The target is MOB kinase activator-like 2 from aphids (Aphididae).

Target sequence: MGKGRKTKDKESLCSDDNKLYLEEAVLEKKLPDIDLRILVEIPNGIDFNEWLASHTISIFDNTNLIYGTISEFCTISGCPDMVGPNYRSYLWFDEKGKKSRVAAPLYIDYVMTYVQKTINDETIFPTKYANEFPVGFEVVVRKILRLLFHVIAHLYHSHFRELVLLNLHSHLNCVFAHLSVFNHRYQLIELRETEILQDLVVALKILGNDGETTADDESSDEYKGVINKEPTMSYADPPINMFPNPSPTNTQTLATHIDNF

Starting binder sequence: MSELERELEELIAEVEEYEARLEAVYEAAARSPGEAEKAANAKKLLSALRRNHAQLTLIQRMPELLSNESNIRNARKMIREARQFLRSL

Here is the predicted structure of the unmutated complex.
């Protein structure tokens, strides 16, 4: 039977069976020994929008730093589509809401450029002047965090081996844990977006000890029955880019971090 | 207790002190005719200090994730600016 083995082994083509980030050896490098839920509890006397902004900037800074270290491995030829775990595909929405399929390095560049410009916009992320946070600030935060989740998901799916080789996988786990507890506390990213990494949330014990909760508790939460259920459209809702940015070059907080590298 | 932990505790307490003083100045000036500029300046400084407060709190809670010397420097700068403003009243 000369053609009975013409196909590659199906198991070897299914990267779902090869989730390196769930292997026992890499999970041995645990998150810091702290209750991560305390991390996101707003302290007395801090404005809530300032709290949102600070976490968003922190998650962006660390995601951008990690990606920068492995960006040479994320190529148009190696990553012709933006893909996350379970082969979830992400389409880029331009300013007119038109979907386009772009290679991962282009997608990520678009995300990081958008987020950087938005954080540097004093009318959206005021730093120390009289500008108030805009009324729709939480909507902007939700969009930023969703896009950053796409980047993190791609890093886990496509570049985790390189991160292990560079000893950066524990840093990625910390950023993912930060985003996950922040989202759990304030419900900023839809469950449909985050479900593809729920197995990692459980494996890292991000939301607490197994003895306290199970994955079934997460799925049976009635508080999420109608929450933030956007229409069953594609994963990438059209970007809410109704606020054209002037071309800002003022990258206050983030540029300071980047310049020190 | 580490030097960083002690430094952050002292700095956060100082930021909180200036936030409270600026809040009082803002509330009084906002009610007074002819003091709109004072109220606006107090609010600008208060907003900057609230941002510093949030950043310092994050560093305090996550020193392994968010070590950033520039945030400490920026908070000290804003405290100096707030002090100068309050002395000018």
């Amino acid at each position: 039977m000369g053609k009975g083995r013409k196909t590659k082994d199906k198991e070897s083509l299914c990267s779902d069976d090869n989730k390196l980030y769930l292997e026992e050896a890499v999970l041995e490098k645990k998150l810091p020994d702290i209750d991560l839920r305390i991390l996101v509890e707003i302290p007395n006397g801090i404005d809530f929008n300032e709290w949102l902004a600070s976490h968003t900037i922190s998650i962006f800074d660390n995601t951008n730093l990690i990606y920068g270290t492995i960006s040479e491995f994320c190529t148009i030829s190696g990553c012709p589509d933006m893909v996350g775990p379970n082969y979830r595909s992400y389409l880029w929405f331009d300013e007119k809401g038109k979907k386009s399929r772009v290679a991962a390095p282009l997608y990520i560049d678009y995300v990081m450029t958008y987020v950087q410009k938005t954080i540097n916009d004093e009318t959206i992320f005021p730093t120390k002047y009289a500008n108030e946070f805009p009324v729709g600030f939480e909507v902007v935060v939700r969009k930023i965090l969703r896009l950053l989740f796409h980047v993190i998901a791609h890093l886990y799916h496509s570049h985790f081996r390189e991160l292990v080789l560079l000893n950066l996988h524990s840093h990625l786990n910390c950023v993912f844990a930060h985003l996950s507890v922040f989202n759990h506390r304030y419900q900023l990213i839809e469950l449909r977006e985050t479900e593809i990494l729920q197995d990692l949330v459980v494996a890292l014990k991000i939301l607490g000890n197994d003895g306290e909760t199970t994955a079934d508790d997460e799925s049976s939460d009635e508080y999420k029955g109608v929450i933030n259920k956007e229409p069953t459209m594609s994963y990438a809702d059209p970007p809410i880019n109704m606020f054209p940015n002037p071309s800002p070059t003022n990258t206050q907080t983030l540029a300071t971090h980047i310049d020190n590298f | 207790m580490s030097e960083l932990e002690r430094e952050l505790e002292e700095l956060i307490a100082e930021v909180e002190e200036y936030e409270a003083r600026l809040e009082a100045v803002y509330e009084a000036a906002a009610r007074s005719p002819g003091e709109a500029e004072k109220a606006a300046n107090a609010k600008k400084l208060l907003s900057a200090l609230r941002r510093n407060h949030a950043q310092l709190t994050l560093i305090q809670r996550m020193p392994e994730l968010l070590s950033n010397e520039s945030n400490i420097r920026n908070a000290r700068k804003m405290i100096r600016e707030a002090r100068q403003f309050l002395r000018s009243l």

Nothing here is measured in an experiment: the structures and the effects on binding all come from computer prediction.

## Mutant L58A

Q: What happens when L58, in the binder's second helix, is cut back to alanine?

A: The swap is predicted to weaken binding. Leucine rests against target S54 and H55, whereas the mutant cannot be placed on the target with confidence. Alanine's lone methyl group probably leaves that space underfilled. The starting design remains the parent, the best design so far and the base for further swaps.

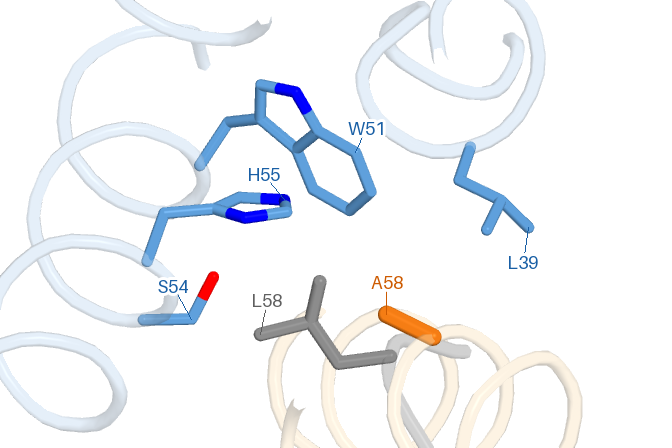
L58A, with the old side chain in gray, the new one in orange, and target L39, W51, S54 and H55 in blue. Throughout, dashed lines are the polar contacts of just the one model drawn; a bond that most other predictions lack is treated as absent in the text.

## Mutant H53W/K77D

Q: How does the binder fare with H53W in helix 2 and K77D in helix 3?

A: Predicted binding is about the same. Binder H53 lies against target I46, and binder K77 sits near the like-charged target K128. In the mutant the binder shifts, and neither new residue keeps a steady contact. Relief of repulsion might offset the lost packing, but the two effects are not separated. Neither swap is kept.

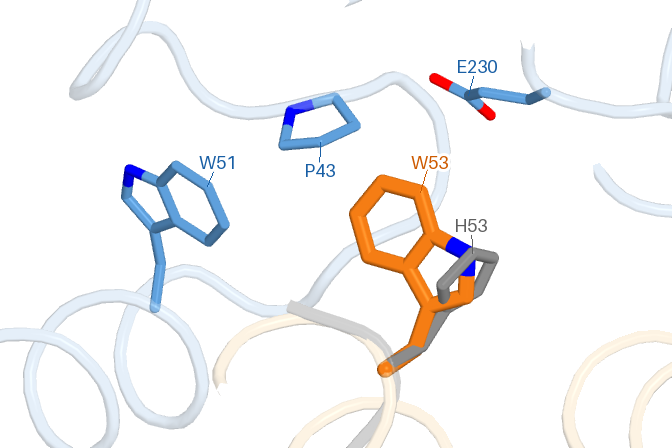
H53W, with the old binder laid onto the new pose, and target P43, W51 and E230.

## Mutant R61K

Q: Does it matter if R61K exchanges one positive side chain for another in helix 2?

A: The calculation sees little difference. Arginine hydrogen-bonds to the backbone of target I38, L39 and E41 and leans on L39. Lysine retains only the L39 packing, and binder K44 also loses touch with target A130. Those hydrogen bonds therefore seem dispensable when a long, positive side chain remains. The parent keeps R61.

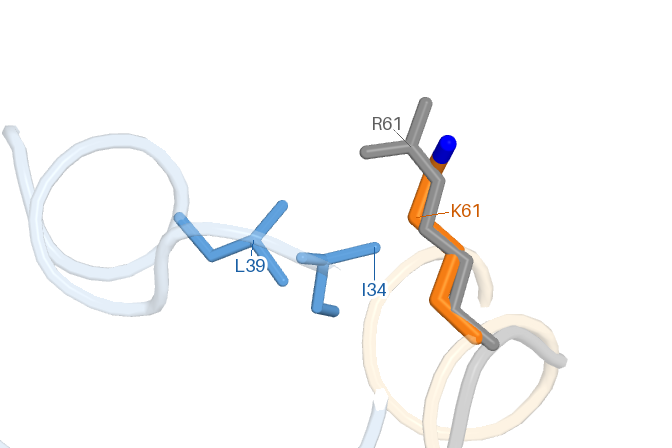
R61K, with the old binder laid onto the new pose, and target I34 and L39.

## Mutant H53R

Q: What does arginine do at position 53 of helix 2, as the single swap H53R?

A: It is predicted to strengthen binding. Arginine preserves histidine's packing against target I46 and adds a hydrogen bond to the backbone of target N44. Its length plausibly lets it lie along the isoleucine while its tip reaches the backbone of the same loop. Elsewhere, binder E64 gains contact with target P32, while binder K44 loses target A130. This mutant becomes the parent.

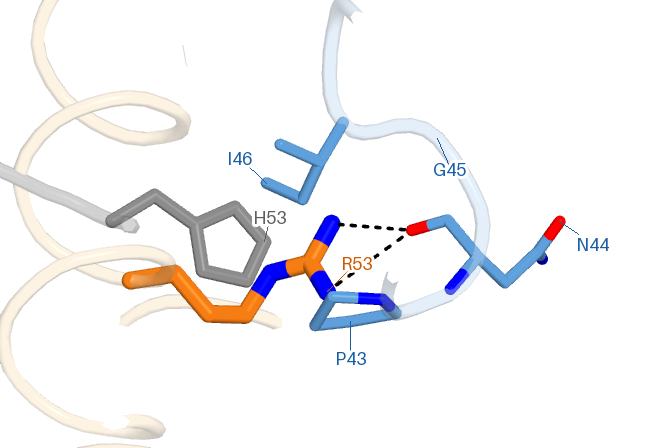
H53R beside target P43, N44, G45 and I46.

## Mutant A54R/L65M

Q: What follows from pairing A54R in helix 2 with L65M in the loop after it?

A: The pair is strongly disfavored by the calculation. In the parent, A54 fits against target I46 and W51, and binder L65 meets target H178. The mutant has no reliable docked position. A long, charged arginine may well be a poor fit where a methyl group meets two hydrophobic residues, although the methionine could contribute too. Both swaps are dropped.

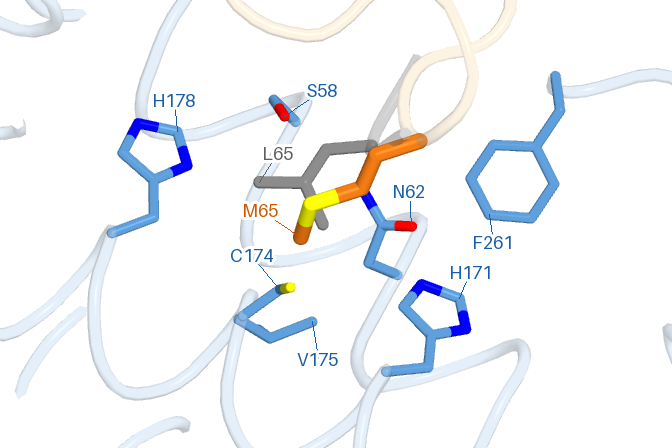
L65M, laid onto the parent's pose, with target residues including N62, C174, V175 and H178.

## Mutant R51H/L65I

Q: And if helix 2 takes R51H while the following loop takes L65I?

A: Binding is predicted to weaken. Binder R51 forms a salt bridge with target E50, packs against E50 and T127, and hydrogen-bonds to the backbone of target P126. Binder L65 lies on target H178. The mutant's placement is too uncertain to read new contacts from. Histidine, shorter and mostly neutral, is unlikely to replace the salt bridge, and isoleucine's different branching may alter the loop's fit. Either could be responsible, and the parent stands.

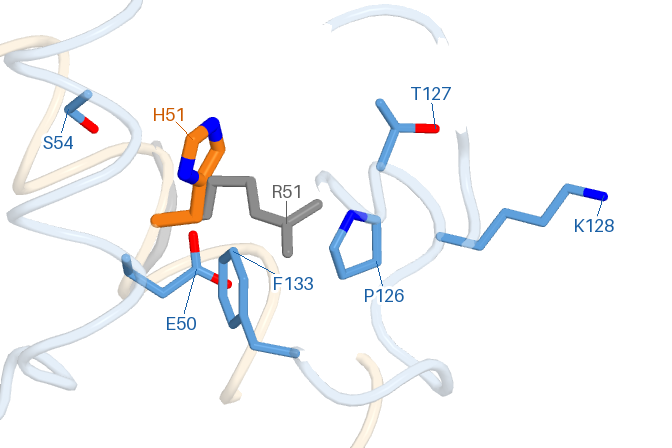
R51H, laid onto the parent's pose, with target residues including E50, S54, P126 and T127.

## Mutant L58K/L65F

Q: What comes of replacing two leucines, with L58K in helix 2 and L65F in the loop?

A: The calculation disfavors this mutant by a wide margin. Binder L58 now nestles against target L39 and H55, and binder L65 against target H178, but no trustworthy complex emerges after the swaps. Together with L58A, this suggests that position 58 needs both bulk and hydrophobic character. The rigid phenylalanine ring may also be hard to accommodate. Neither swap carries forward.

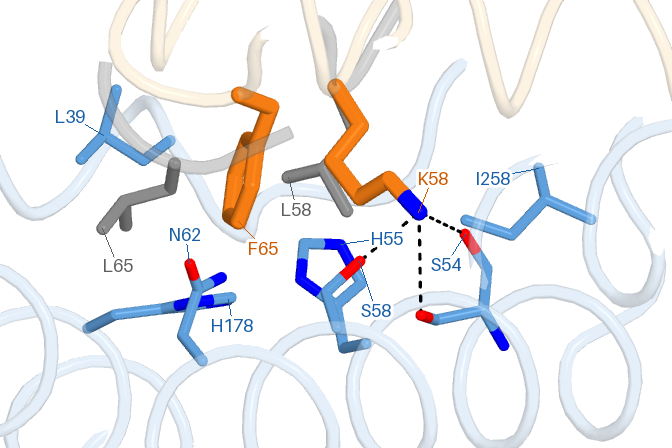
L58K/L65F with target residues including L39, H55, N62 and H178.

## Mutant R50T/M62V

Q: How do two shorter, branched side chains perform, R50T in helix 2 and M62V just beyond it?

A: They are predicted to weaken binding greatly. Binder R50 only grazes target G45 and I46, while binder M62 reaches a hydrophobic patch of target P32, L39 and C174. How the mutant would sit is unresolved. Valine's shorter reach is the likelier cause, though the paired swap cannot establish that. The parent is unchanged.

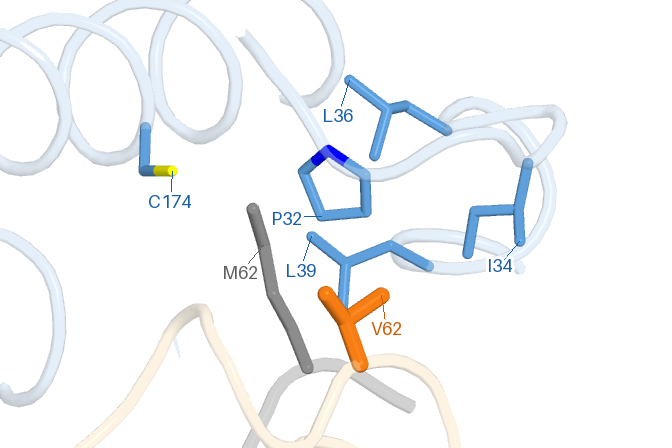
M62V among target P32, I34, L36, L39 and C174.

## Mutant R61E

Q: What is the effect of reversing a charge in helix 2 with R61E?

A: Predicted binding weakens sharply. The parent's arginine donates hydrogen bonds to the backbone of target I38, L39 and E41, whereas the glutamate mutant finds no convincing position. Since lysine loses these bonds at no evident cost, their loss alone is an unlikely explanation. More probably, backbone carbonyl oxygens here suit a positive group and repel a negative one. R61 stays.

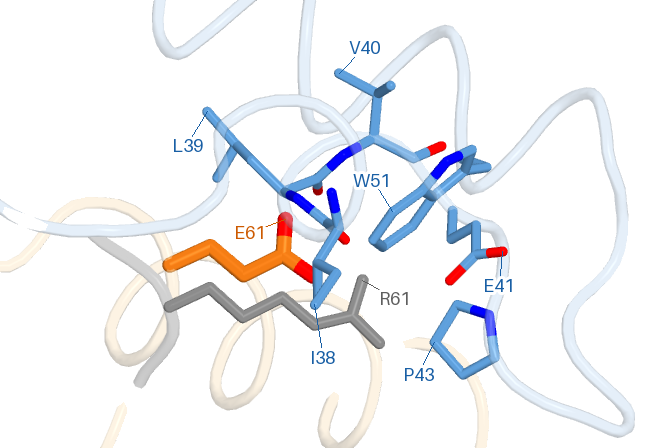
R61E, laid onto the parent's pose, with target residues including I38, L39, V40 and E41.

## Mutant A54P

Q: How does the design respond to a proline in helix 2, through A54P?

A: The swap is disfavored by the calculation. Alanine touches target I46 and W51, but proline keeps only W51, and the binder shifts. Binder R53 loses its hold on target N44 and I46, and binder T57 leaves target P43. A new backbone hydrogen bond from binder S67 to target N62 apparently does not compensate. Proline lacks the amide hydrogen that a helix uses and may distort this stretch. The parent retains alanine.

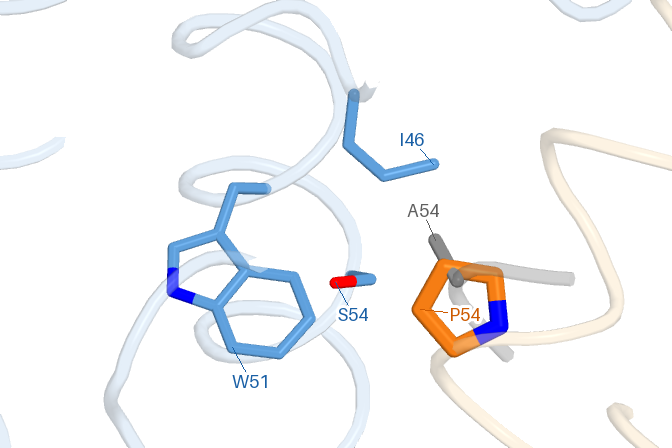
A54P beside target I46, W51 and S54.

## Mutant R51H/T57F

Q: What if R51H comes with T57F, another helix 2 swap?

A: This combination is predicted to weaken binding. Binder H51 packs against and hydrogen-bonds to target E50 and S54, but arginine's salt bridge and its contacts with target P126 and T127 are gone. Binder F57 meets target P43, as threonine does. Binder Q55 and S67 gain hydrogen bonds to target S54 and N62 respectively, while binder E64 loses target P32. Both R51H mutants fall behind, which points to the value of arginine, although neither isolates it. The parent stays.

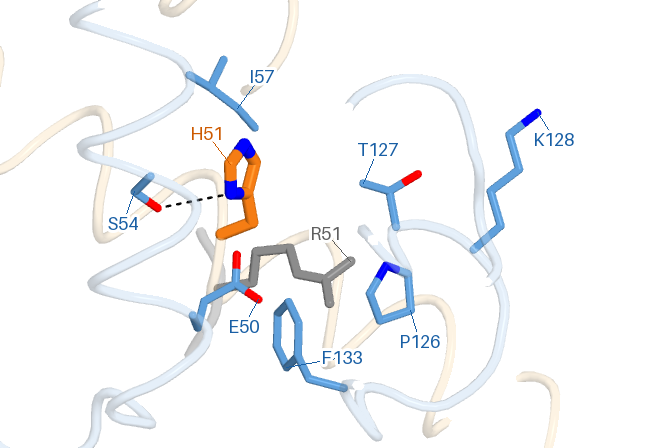
R51H with target residues including E50, S54, P126 and T127.

## Mutant P33G/E69P

Q: What results from removing a loop proline with P33G and adding one to helix 3 with E69P?

A: The pair is favored by the calculation. Neither position has a steady target contact before or after, and the only gain is binder K44 touching target A130 again. The contacts do little to explain the result, so an effect on the binder's own shape is just one possibility. Both swaps join H53R in the new parent.

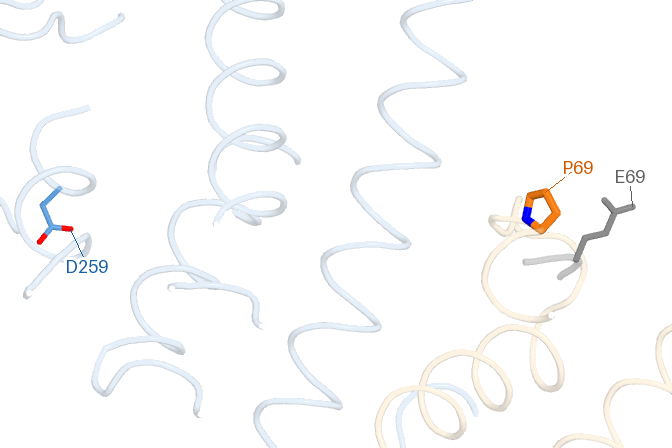
E69P, shown with target D259.

## Mutant Q55M/L66M

Q: Where do two methionines lead, Q55M in helix 2 and L66M in the following loop?

A: Together they are predicted to strengthen binding. Binder Q55 merely brushes target S54, whereas M55 packs against both S54 and I57. Binder L66 has a backbone hydrogen bond to target N62 and touches target L65, but M66 makes no lasting contact.

Nearby, binder R61, M62 and E64 gain target I38, I34 and C174 respectively. Binder K44 loses target A130, and binder L65 loses packing with target N62 and V175. A flexible, nonpolar M55 reaching the target's isoleucine is a plausible source of the benefit, but so is the rearranged loop packing. Both swaps enter the parent.

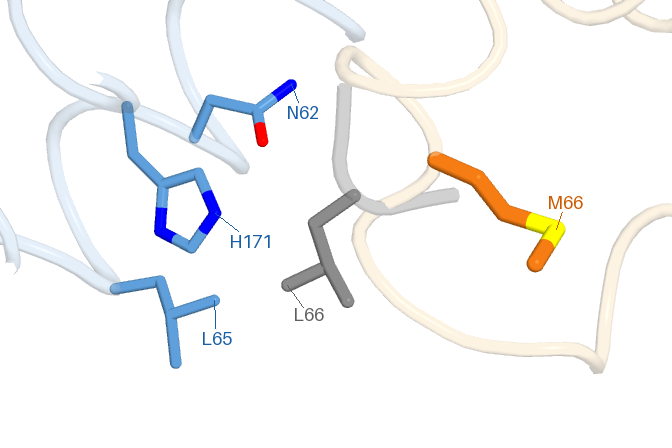
L66M with target N62, L65 and H171.

## Mutant M78R

Q: Does a positive charge in helix 3, from M78R, change anything?

A: The prediction is essentially level with the parent. Neither methionine nor arginine engages the target steadily here, which probably accounts for the indifference. Binder R61 loses its packing with target I38 at no clear cost. The swap is not adopted.

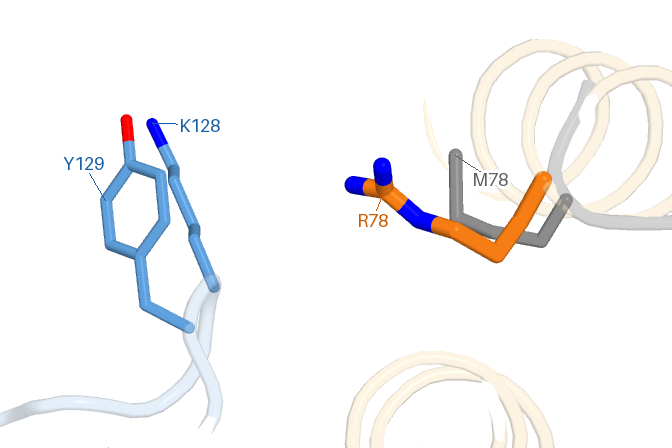
M78R with target K128 and Y129.

## Mutant R53H/M66F

Q: What happens when R53H restores histidine in helix 2 and M66F puts an aromatic ring in the loop?

A: The mutant is heavily disfavored by the calculation. Binder R53 holds the backbone of target N44 and lies on target I46, while binder M66 has no steady partner. With both replaced, the binder cannot be docked with confidence. Undoing H53R probably costs something, but the starting design docks with histidine, so phenylalanine or the other accumulated swaps may also matter. The parent is retained.

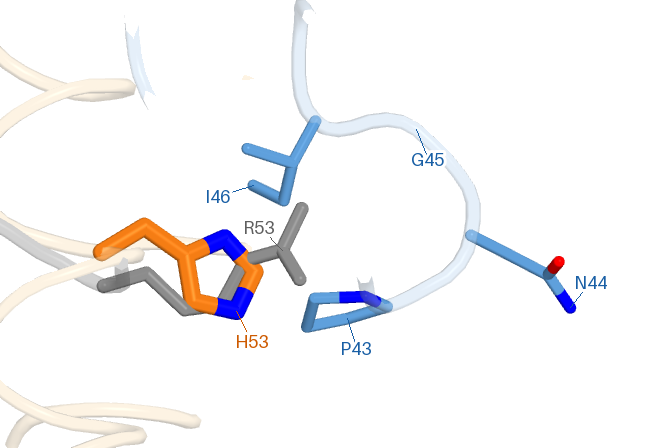
R53H beside target P43, N44, G45 and I46.

## What the target wants

The best design overall is P33G/H53R/Q55M/L66M/E69P. It is strongly favored over the start by the calculation, and its interface is modelled with confidence.

Final binder sequence: MSELERELEELIAEVEEYEARLEAVYEAAARSGGEAEKAANAKKLLSALRRNRAMLTLIQRMPELMSNPSNIRNARKMIREARQFLRSL

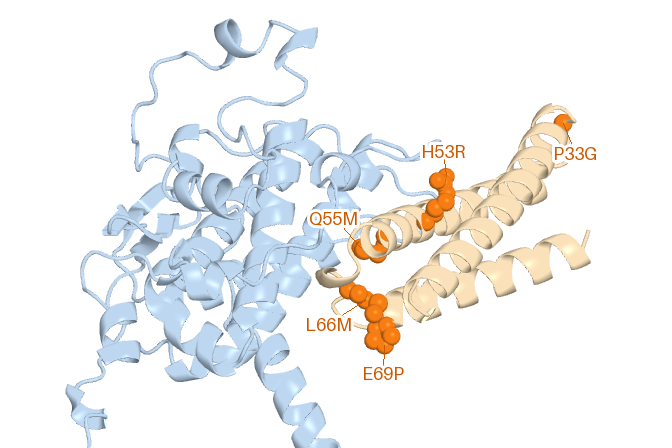
The whole final complex, with the target in pale blue, the binder in pale orange, and side chains that differ from the start as orange spheres.

The predictions favor an interface carried by the binder's second helix and the loop after it, with nonpolar side chains sized to their sites. A small alanine at 54 fits against target I46 and W51, and leucine at 58 meets target L39, H55 and H178. Methionine at 55 reaches target S54 and I57, methionine at 62 covers target P32, I34, L36, L39 and C174, and leucine at 65 lies on target L39, C174 and H178. The preferences at 55, 62 and 65 rest on paired swaps only, as does the case for G33, M66 and P69.

Around this core, the calculation favors long, positive side chains: arginine at 51 for target E50 and the P126 backbone, arginine at 53 for target I46 and the N44 backbone, and arginine or lysine at 61 beside target L39.

The clearest things to avoid, by prediction, are glutamate at binder position 61, proline at 54 and alanine at 58. Paired swaps also caution against a bulky, charged residue at 54, a charge at 58, a shorter side chain at 62 and histidine at 51.